Interviewer: The target is a bacterial NADH pyrophosphatase. The site is made mostly of loops, with some strand and helix, and the binder is a nanobody of 112 residues.

Target sequence: MEKFKIIPAVYLTVIKDNKILLSLRSNTGYCDGMYSFIAGHVESNESVTCAMSREAKEEAAIQIDPKNLKVLLTMHRKTPNSDWVDFFLKADSIKGVFKNMEPKKCKELKFFDLNNLPQNIVPNVLRAIECIQKEISFVEFGW

Starting nanobody: EVQLVESGGGLVQAGGSLRLSCVASGINLEDYHMAWYRQPPGNERDWVATIFGKITAYADSVKGRFTVSRDNAKNTLYLQMNSLEPEDTATYYCWDDDFEIWGQGTLVTVSS

The two are predicted to dock like this:
Amino acid sequence: MEKFKIIPAVYLTVIKDNKILLSLRSNTGYCDGMYSFIAGHVESNESVTCAMSREAKEEAAIQIDPKNLKVLLTMHRKTPNSDWVDFFLKADSIKGVFKNMEPKKCKELKFFDLNNLPQNIVPNVLRAIECIQKEISFVEFGW
Amino acid sequence: EVQLVESGGGLVQAGGSLRLSCVASGINLEDYHMAWYRQPPGNERDWVATIFGKITAYADSVKGRFTVSRDNAKNTLYLQMNSLEPEDTATYYCWDDDFEIWGQGTLVTVSS
């Protein structure tokens, strides 16, 4: 008897001086041409914080000790073919300077003013920004 | 069953125009992230354009020349391709991000 499975994903929330870091997706096969966070799937035998640290290094050349990561928002997200648990994390301490390490899959890695966000933000990410600003820690999306 | 069927490909001279269509069944296109991809002969599949609601986005190589649009009454996605170049030669695919399904593709050949 197989149990129902949910896909865990991690998203890095970086807010500095009232600006938020966004990544413009290109050639990824999902929401290409739209802004998202530095993000990825949690892999087999990998904790949420280790997955976030790995994705931050792979996508942006920054180092984050998993112990310095805290979850701001957990999102239970439904899509037509899958259910997701999205963990939106912040880091208390980051080493390095953000650098676009995947230029084929990320057209731009840029800080945007929280009061002037681009119109083309991936919907679950836009909802997450709203929740985080209101200090909401859990949300259901797409139900 | 969700299906996407592309049409409108063919042979066109450089500088010419074509309009590709993607008819969907089993879903309402307006509710989902839809995209066009293309695969040049012997190459990987590349993103071309995305539409979700009123939001559209384009790859740099086609921006200003291609326009993605949707007719919700006909449940059809369009790609208007203007000022075609030989480098636009490819099989063009309609893609639904949310259902993760492809159409069968339609071949566009742009000749000098």
């Amino acid at each position: 008897m197989e149990k129902f499975k949910i896909i865990p994903a991690v998203y890095l929330t970086v807010i500095k001086d009232n600006k938020i870091l966004l990544s413009l997706r290109s050639n990824t096969g999902y929401c290409d041409g739209m802004y998202s966070f530095i993000a990825g799937h949690v892999e087999s035998n990998e904790s949420v914080t280790c997955a976030m640290s790995r994705e931050a290094k792979e996508e942006a050349a920054i180092q984050i000790d998993p112990k310095n990561l805290k979850v701001l928002l957990t999102m239970h997200r439904k899509t037509p073919n899958s259910d997701w648990v999205d963990f939106f994390l912040k880091a208390d301490s980051i080493k390095g300077v953000f650098k676009n390490m995947e230029p084929k899959k990320c057209k731009e890695l840029k800080f945007f003013d929280l009061n002037n966000l681009p119109q083309n933000i991936v919907p679950n990410v836009l909802r997450a920004i709203e929740c985080i600003q209101k200090e909401i820690s859990f949300v259901e999306f797409g139900w | 069953e969700v299906q996407l069927v592309e049409s409108g490909g063919g042979l066109v001279q450089a500088g010419g125009s074509l309009r590709l269509s993607c008819v969907a069944s089993g879903i309402n296109l307006e509710d989902y992230h839809m995209a066009w991809y293309r695969q040049p002969p012997g190459n990987e599949r590349d993103w071309v354009a995305t539409i979700f609601g009123k939001i559209t986005a384009y790859a740099d190589s086609v921006k200003g020349r291609f326009t993605v649009s949707r007719d919700n009454a006909k449940n059809t996605l369009y790609l208007q391709m203007n000022s075609l170049e030989p480098e636009d030669t490819a099989t063009y695919y309609c893609w639904d991000d949310d259902f993760e399904i492809w159409g069968q593709g339609t071949l566009v050949t742009v000749s000098s």

How do they meet?

Designer: Every structure and binding outcome here is computed, not measured. Numbering runs sequentially along each chain and follows no antibody scheme.

The nanobody's framework residues Tyr37 and Trp47 lie against the target stretch from Asn27 to Gly33, and its Asp60 forms a salt bridge with target Lys107. Among its binding loops, CDR1 touches target Cys31, Met34 and Pro123, CDR2 reaches target Asp32, Gly33, Asn120 and Pro123, and CDR3 meets target Gly29 to Cys31, Pro80 and Asn81. Each variant is compared with its parent, the best design so far.

Interviewer: Briefly, Ile55Glu/Asp98Asn/Phe99Ala and binding?

Designer: Predicted binding is impaired. Binder position 55 shifts from target Asn120 to Gln119. The new Asn98 and Ala99 only graze target Pro80, where their predecessors rest, and the backbone hydrogen bond from position 99 to target Asn81 disappears. Losing an aromatic ring against proline plausibly contributes, though the mutations are not separated.

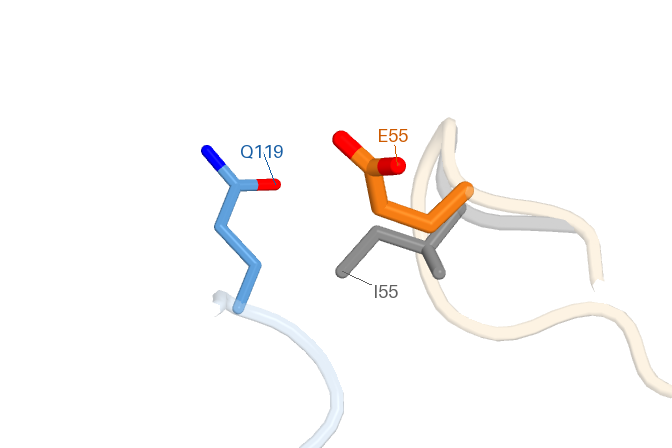
Ile55Glu near target Gln119, with the parent overlaid on the variant's pose, the old side chain gray, the new one orange and the target blue. The close-ups each come from a single predicted structure, whose polar contacts are dashed; the text counts only contacts that most of the models share.

Interviewer: I need a binder at least as good as the parent. Does Thr50Arg/Ile55Arg/Tyr58Met clear that bar?

Designer: No, it is predicted to fall far short, with no reliable placement on the target. In the parent, Thr50 hydrogen-bonds to the backbone of target Asp32, Ile55 leans on target Asn120, and Tyr58 has no consistent partner. A long arginine may not fit where threonine approaches the backbone so closely.

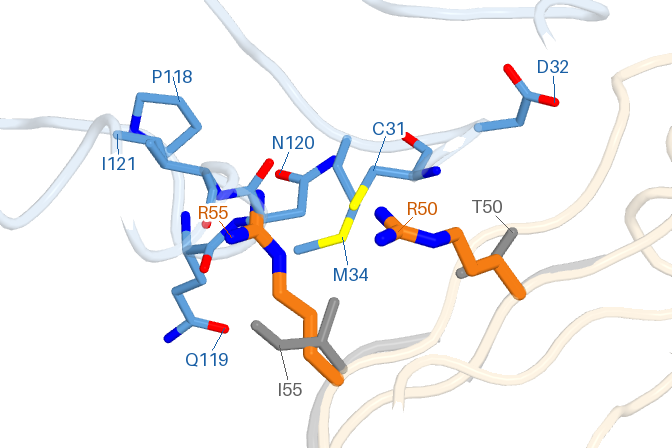
Thr50Arg/Ile55Arg overlaid on the parent's pose, near target Asp32, Met34 and Asn120.

Interviewer: Does Phe52Asp/Asp98Ser/Glu100Pro retain less affinity than the parent?

Designer: Yes, it is expected to retain less. Binder position 52 trades target Pro123 for Met34. Ser98 gains hydrogen bonding to target Asn81, which Pro100 no longer brushes. Meanwhile, binder Phe99 leaves target Pro80, and binder Asp97 loses its bond to target Cys31. The new polar contacts apparently do not repay the losses.

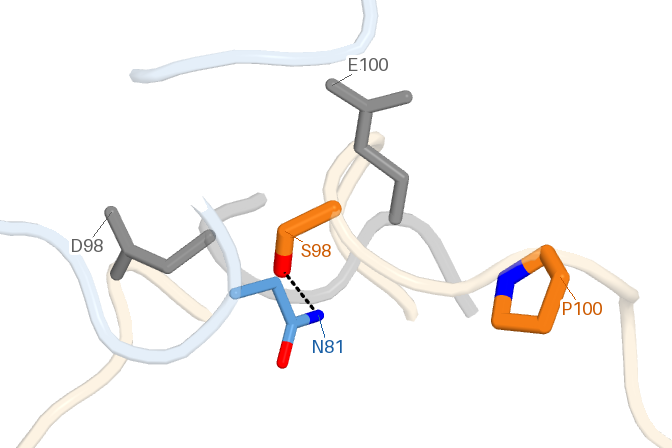
Asp98Ser/Glu100Pro beside target Asn81, with the parent overlaid on the variant's pose.

Interviewer: How does His33Ile/Phe52Tyr/Asp98Trp alter the interaction?

Designer: The modelled interaction is enhanced, and this becomes the parent. Binder Ile33 keeps target Met34 and Pro123 but gives up Cys31. Tyr52 covers target Met34 as well as Pro123, and Trp98 spreads over target Thr79 as well as Pro80. Methionine and proline offer nonpolar surfaces, so better hydrophobic coverage is a reasonable explanation. The gain comes despite binder Trp95 losing its hydrogen bond to target Gly29, and binder Lys63 nearing the like charge of target Lys107.

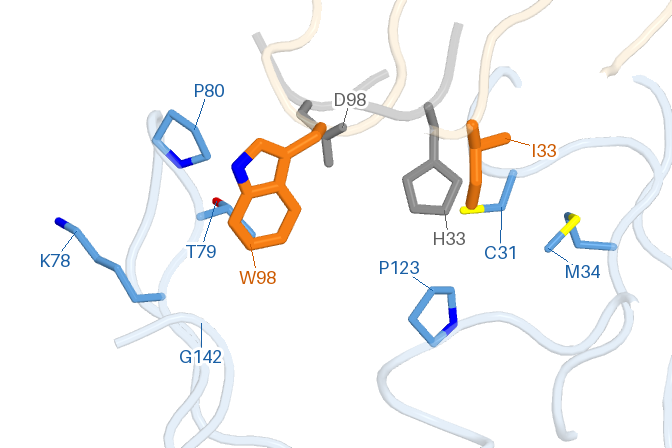
His33Ile/Asp98Trp with target Cys31, Met34, Thr79, Pro80 and Pro123.

Interviewer: What does Ile55Val/Asp97Ser/Phe99Tyr do to affinity?

Designer: It raises predicted affinity, and all three mutations carry forward. Val55 keeps the contacts with target Gln119 and Asn120, while Tyr99 preserves both the packing against target Pro80 and the backbone bond to Asn81. Ser97 gives up aspartate's bond to the backbone of target Cys31 and only skims that loop. However, binder Ile33 now reaches target Cys31, and binder Trp95 settles against target Tyr30 and Cys31. The smaller, uncharged serine may let its neighbours close in.

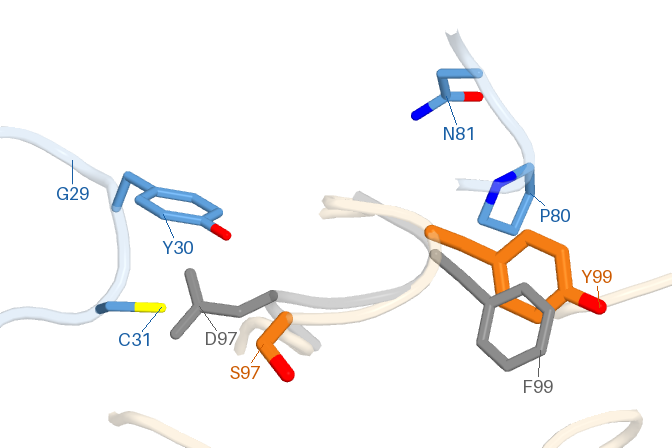
Asp97Ser/Phe99Tyr with target Tyr30, Cys31, Pro80 and Asn81.

Interviewer: Does Thr50Arg/Val55Glu/Tyr99Phe reduce affinity?

Designer: Yes, computed affinity drops sharply, and no dependable pose emerges. Phenylalanine at binder position 99 makes the same contacts as tyrosine in earlier designs, so suspicion falls more on the new charges. Arginine replaces the threonine bonded to target Asp32, and glutamate replaces the valine lying against target Gln119 and Asn120.

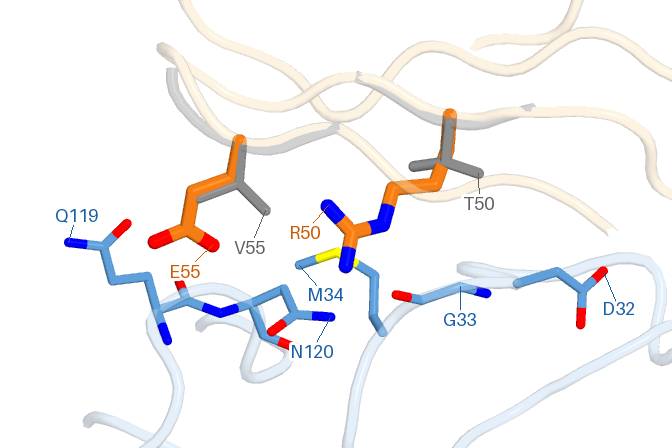
Thr50Arg/Val55Glu overlaid on the parent's pose, near target Asp32, Gln119 and Asn120.

Interviewer: In brief, what about Asn28Thr/Asp31Phe/Ala57Val?

Designer: It improves predicted binding and becomes the parent. Binder positions 28 and 31, in CDR1, make no stable target contact before or after. Val57, in CDR2, sits on target Gly33 just as alanine does. Glycine leaves its backbone exposed, and valine might cover it more fully, but the contacts do not really explain the gain.

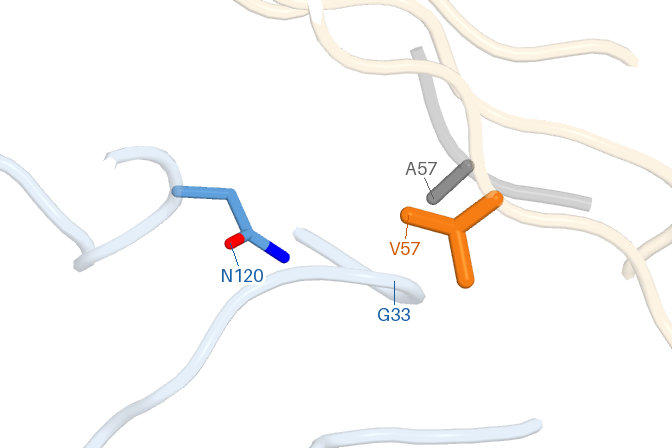
Ala57Val with target Gly33 and Asn120.

Interviewer: Is Thr50Lys/Trp95Tyr/Trp98Tyr at least as good as the parent?

Designer: No, the prediction puts it far below and cannot place it with confidence. The parent's Trp95 covers target Tyr30 and Cys31, and its Trp98 covers target Pro80. Tyrosines offer less surface, and lysine probably cannot reproduce threonine's short reach to the backbone of target Asp32.

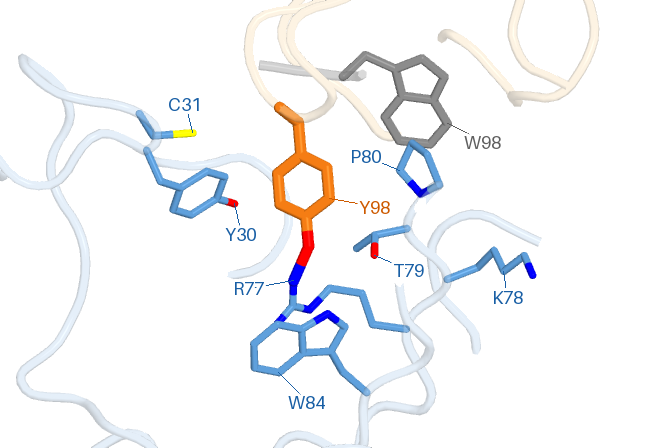
Trp98Tyr with target Tyr30, Cys31, Thr79 and Pro80.

Interviewer: Does Ile33Trp/Val55Leu/Tyr58Glu hold less affinity than the parent?

Designer: Yes, far less, as modelled. Trp33 still touches target Cys31 and Met34, Leu55 keeps target Asn120 but loses Gln119, and Glu58, like tyrosine, only grazes target Lys107, forming no salt bridge. These modest changes do not explain so large a fall, although tryptophan may be too bulky here.

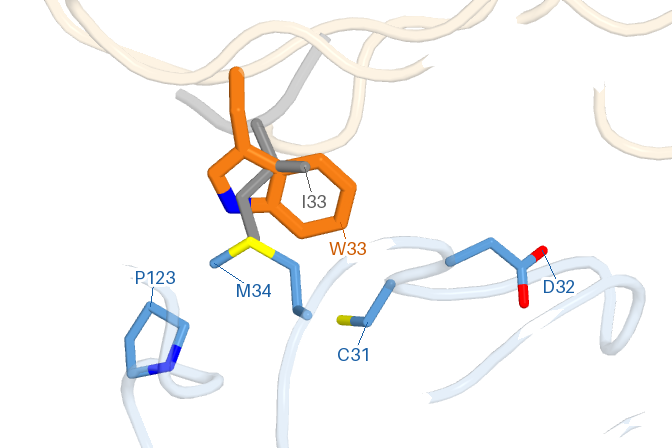
Ile33Trp with target Cys31, Asp32, Met34 and Pro123.

Interviewer: How does Thr50Val/Tyr58Leu/Tyr99Met change the interaction?

Designer: The predicted interaction is greatly diminished, leaving the pose uncertain. Valine resembles threonine in shape but lacks the hydroxyl that bonds to target Asp32, which suggests that size alone is not enough at binder position 50. Yet Met99 also removes a ring from target Pro80, and Leu58 replaces one near target Lys107, so the cause is not isolated.

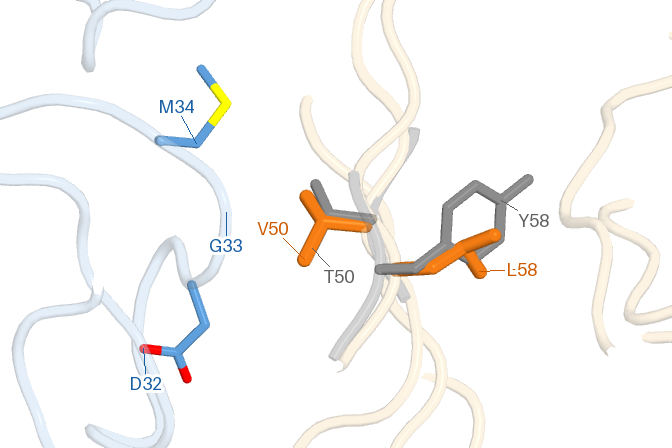
Thr50Val/Tyr58Leu overlaid on the parent's pose, near target Asp32, Gly33 and Met34.

Interviewer: What happens to affinity with Ile33Leu/Val55Asp/Tyr99Phe?

Designer: Expected affinity falls steeply, with no trustworthy pose to inspect. Leucine branches differently from the isoleucine that fits target Cys31 and Met34, and aspartate brings a charge to the packing against target Gln119 and Asn120. Either seems likelier to matter than Phe99, which keeps a ring available for target Pro80.

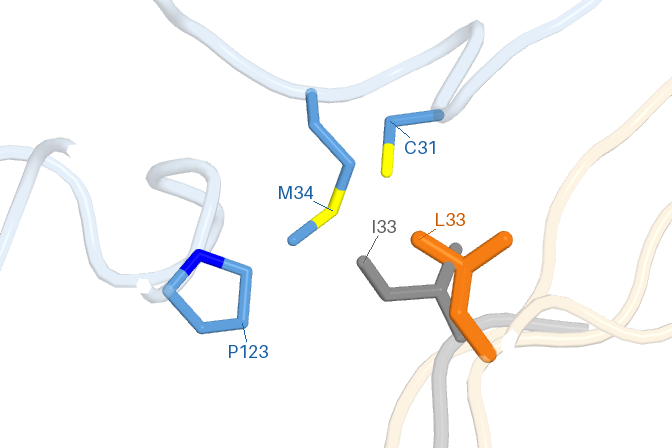
Ile33Leu with target Cys31, Met34 and Pro123.

Interviewer: Does Thr50Val/Tyr52Glu/Glu100Leu lower affinity?

Designer: Yes, predicted affinity decreases greatly, and the placement is unresolved. The binder again lacks the hydroxyl for target Asp32. It also swaps the ring on target Met34 for a carboxylate, generally a poor partner for methionine, and replaces the glutamate resting against target Tyr30.

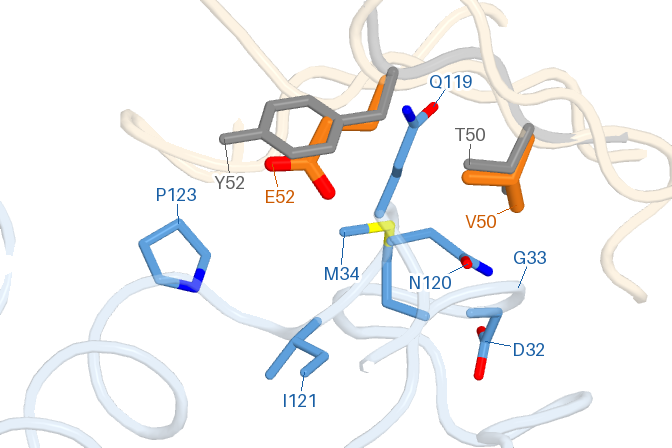
Thr50Val/Tyr52Glu overlaid on the parent's pose, near target Asp32, Met34 and Pro123.

Interviewer: Briefly, Tyr52Trp/Val57Ser/Glu100Asp and binding?

Designer: Computed binding is badly impaired. Trp52 keeps target Met34 and Asp100 keeps target Tyr30, but Ser57 hardly reaches target Gly33, and binder Ile33 slips from target Cys31 to Pro123. A looser fit along that stretch may outweigh the additions, which include a salt bridge from binder Glu44 to target Lys104.

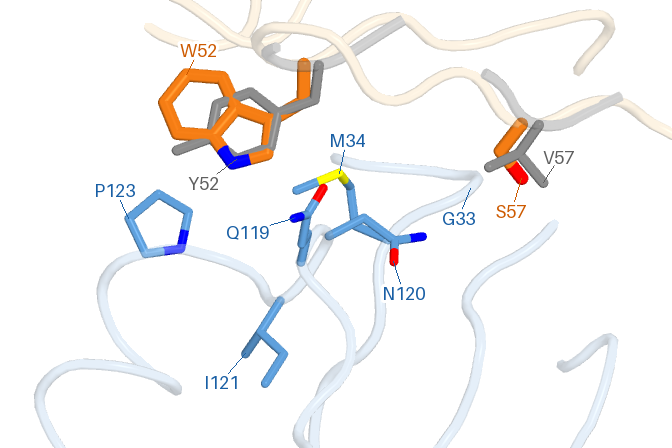
Tyr52Trp/Val57Ser with target Gly33, Met34, Asn120 and Pro123.

Interviewer: Does Ile33Ala/Tyr58Trp/Tyr99Asn meet the bar set by the parent?

Designer: No, it is predicted to miss by a wide margin. Ala33 keeps target Met34 but loses Cys31. Asn99 scarcely meets target Pro80 and loses the backbone bond to Asn81, while binder Trp98 also comes off that proline. Trp58 gains a backbone hydrogen bond to target Lys107, but this seems too little to offset the lost packing.

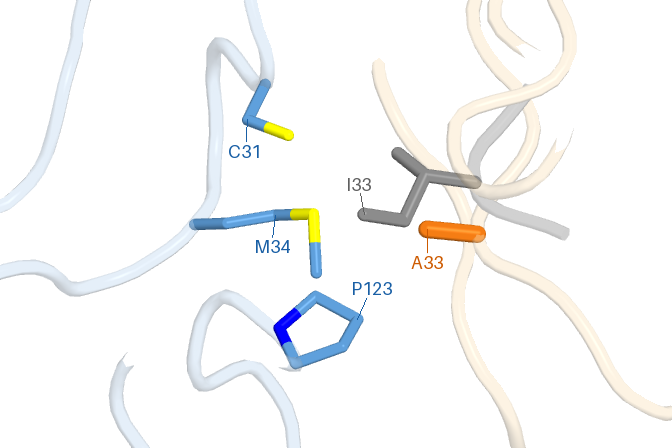
Ile33Ala with target Cys31, Met34 and Pro123.

Interviewer: Does Tyr52Arg/Val57Ile/Tyr58Phe retain less affinity?

Designer: Yes, much less, by prediction. Arg52 exchanges packing on target Met34 for a hydrogen bond to the backbone of target Ile121. Ile57 keeps target Gly33 and reaches Asn120, which binder Val55 loses, and Phe58 no longer brushes target Lys107. Binder Ile33 again leaves target Cys31. A new polar bond apparently cannot replace the parent's fit.

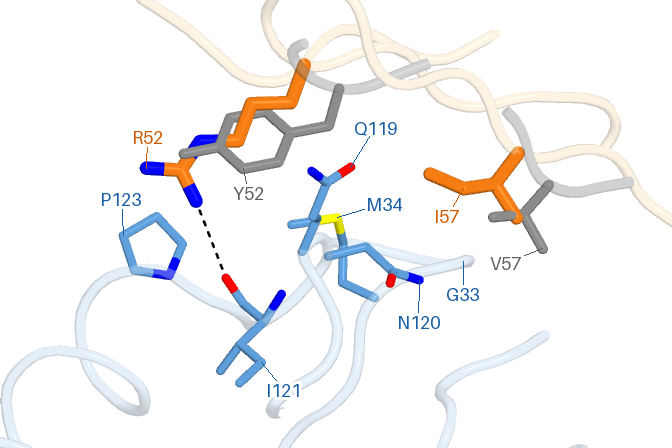
Tyr52Arg/Val57Ile with target Gly33, Met34, Asn120 and Ile121.

Interviewer: How does Ile33Thr/Tyr52Trp/Trp98Phe affect the interaction?

Designer: The modelled interaction is much diminished, with no convincing pose. The parent's Ile33 and Tyr52 share target Met34, so making one polar and the other bulkier could disrupt that patch. Phe98 also offers target Pro80 a smaller ring system.

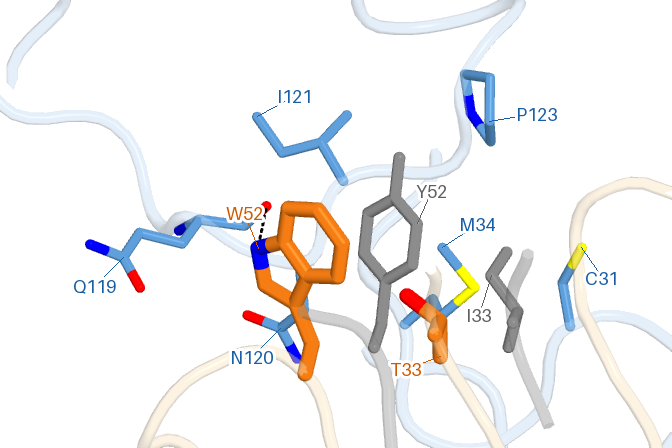
Ile33Thr/Tyr52Trp with target Cys31, Met34 and Pro123.

Interviewer: What does Tyr52Ser/Val55Ser/Glu100Ile do to affinity?

Designer: It greatly reduces predicted affinity, and the binder has no clear placement. The serines probably supply too little surface to cover target Met34, Gln119 and Asn120 as tyrosine and valine do. The effect of replacing the glutamate against target Tyr30 cannot be separated from theirs.

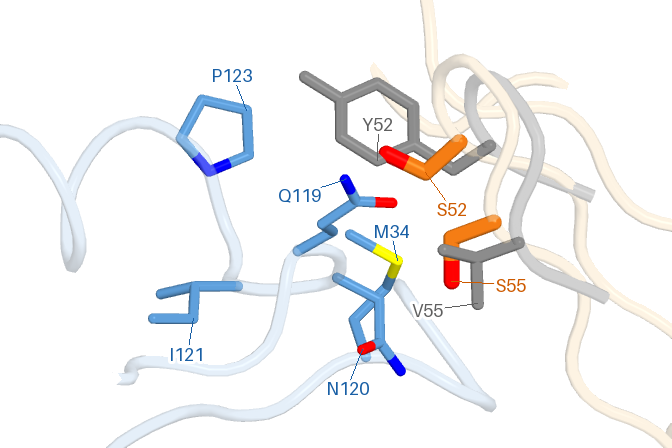
Tyr52Ser/Val55Ser with target Met34, Gln119 and Asn120.

Interviewer: Which design comes out best overall?

Designer: The one combining His33Ile/Phe52Tyr/Asp98Trp, Ile55Val/Asp97Ser/Phe99Tyr and Asn28Thr/Asp31Phe/Ala57Val. Its predicted binding is far better than the starting nanobody's, and its interface is modelled with confidence.

Final sequence: EVQLVESGGGLVQAGGSLRLSCVASGITLEFYIMAWYRQPPGNERDWVATIYGKVTVYADSVKGRFTVSRDNAKNTLYLQMNSLEPEDTATYYCWDSWYEIWGQGTLVTVSS

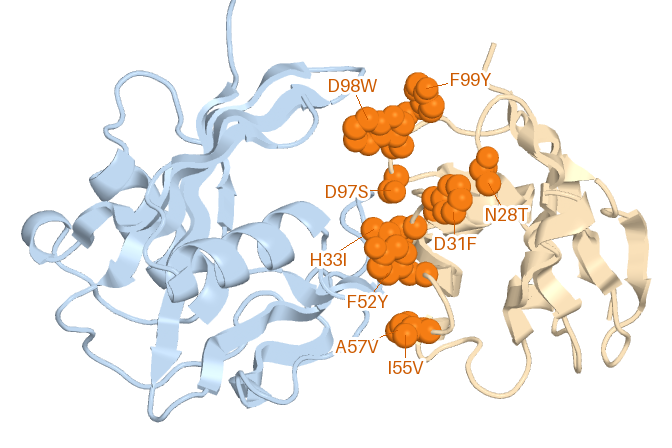
The whole final complex, with the target pale blue, the binder pale orange and the side chains that differ from the start as orange spheres.

Interviewer: What does this target want from a binder?

Designer: The predictions favor a polar anchor surrounded by closely fitted packing. Binder Thr50 and Tyr37 hydrogen-bond to target Asp32, and every variant replacing Thr50 loses a reliable pose. Binder Trp47 on target Asn27 and binder Asp60 on target Lys107 add framework support, though neither is varied.

Around that anchor, they favor branched, nonpolar Ile33 and aromatic Tyr52 on target Met34, compact Val55 against target Gln119 and Asn120, and Val57 over target Gly33. In CDR3, they favor Trp95 on target Tyr30 and Cys31, a small serine at 97, and the rings of Trp98 and Tyr99 on target Pro80.

Because the mutations come in groups, each single preference is an inference. Still, the predictions argue against replacing binder Thr50, putting charges at 52 or 55, enlarging 33 or 52 to tryptophan, and giving up snug packing to gain a hydrogen bond.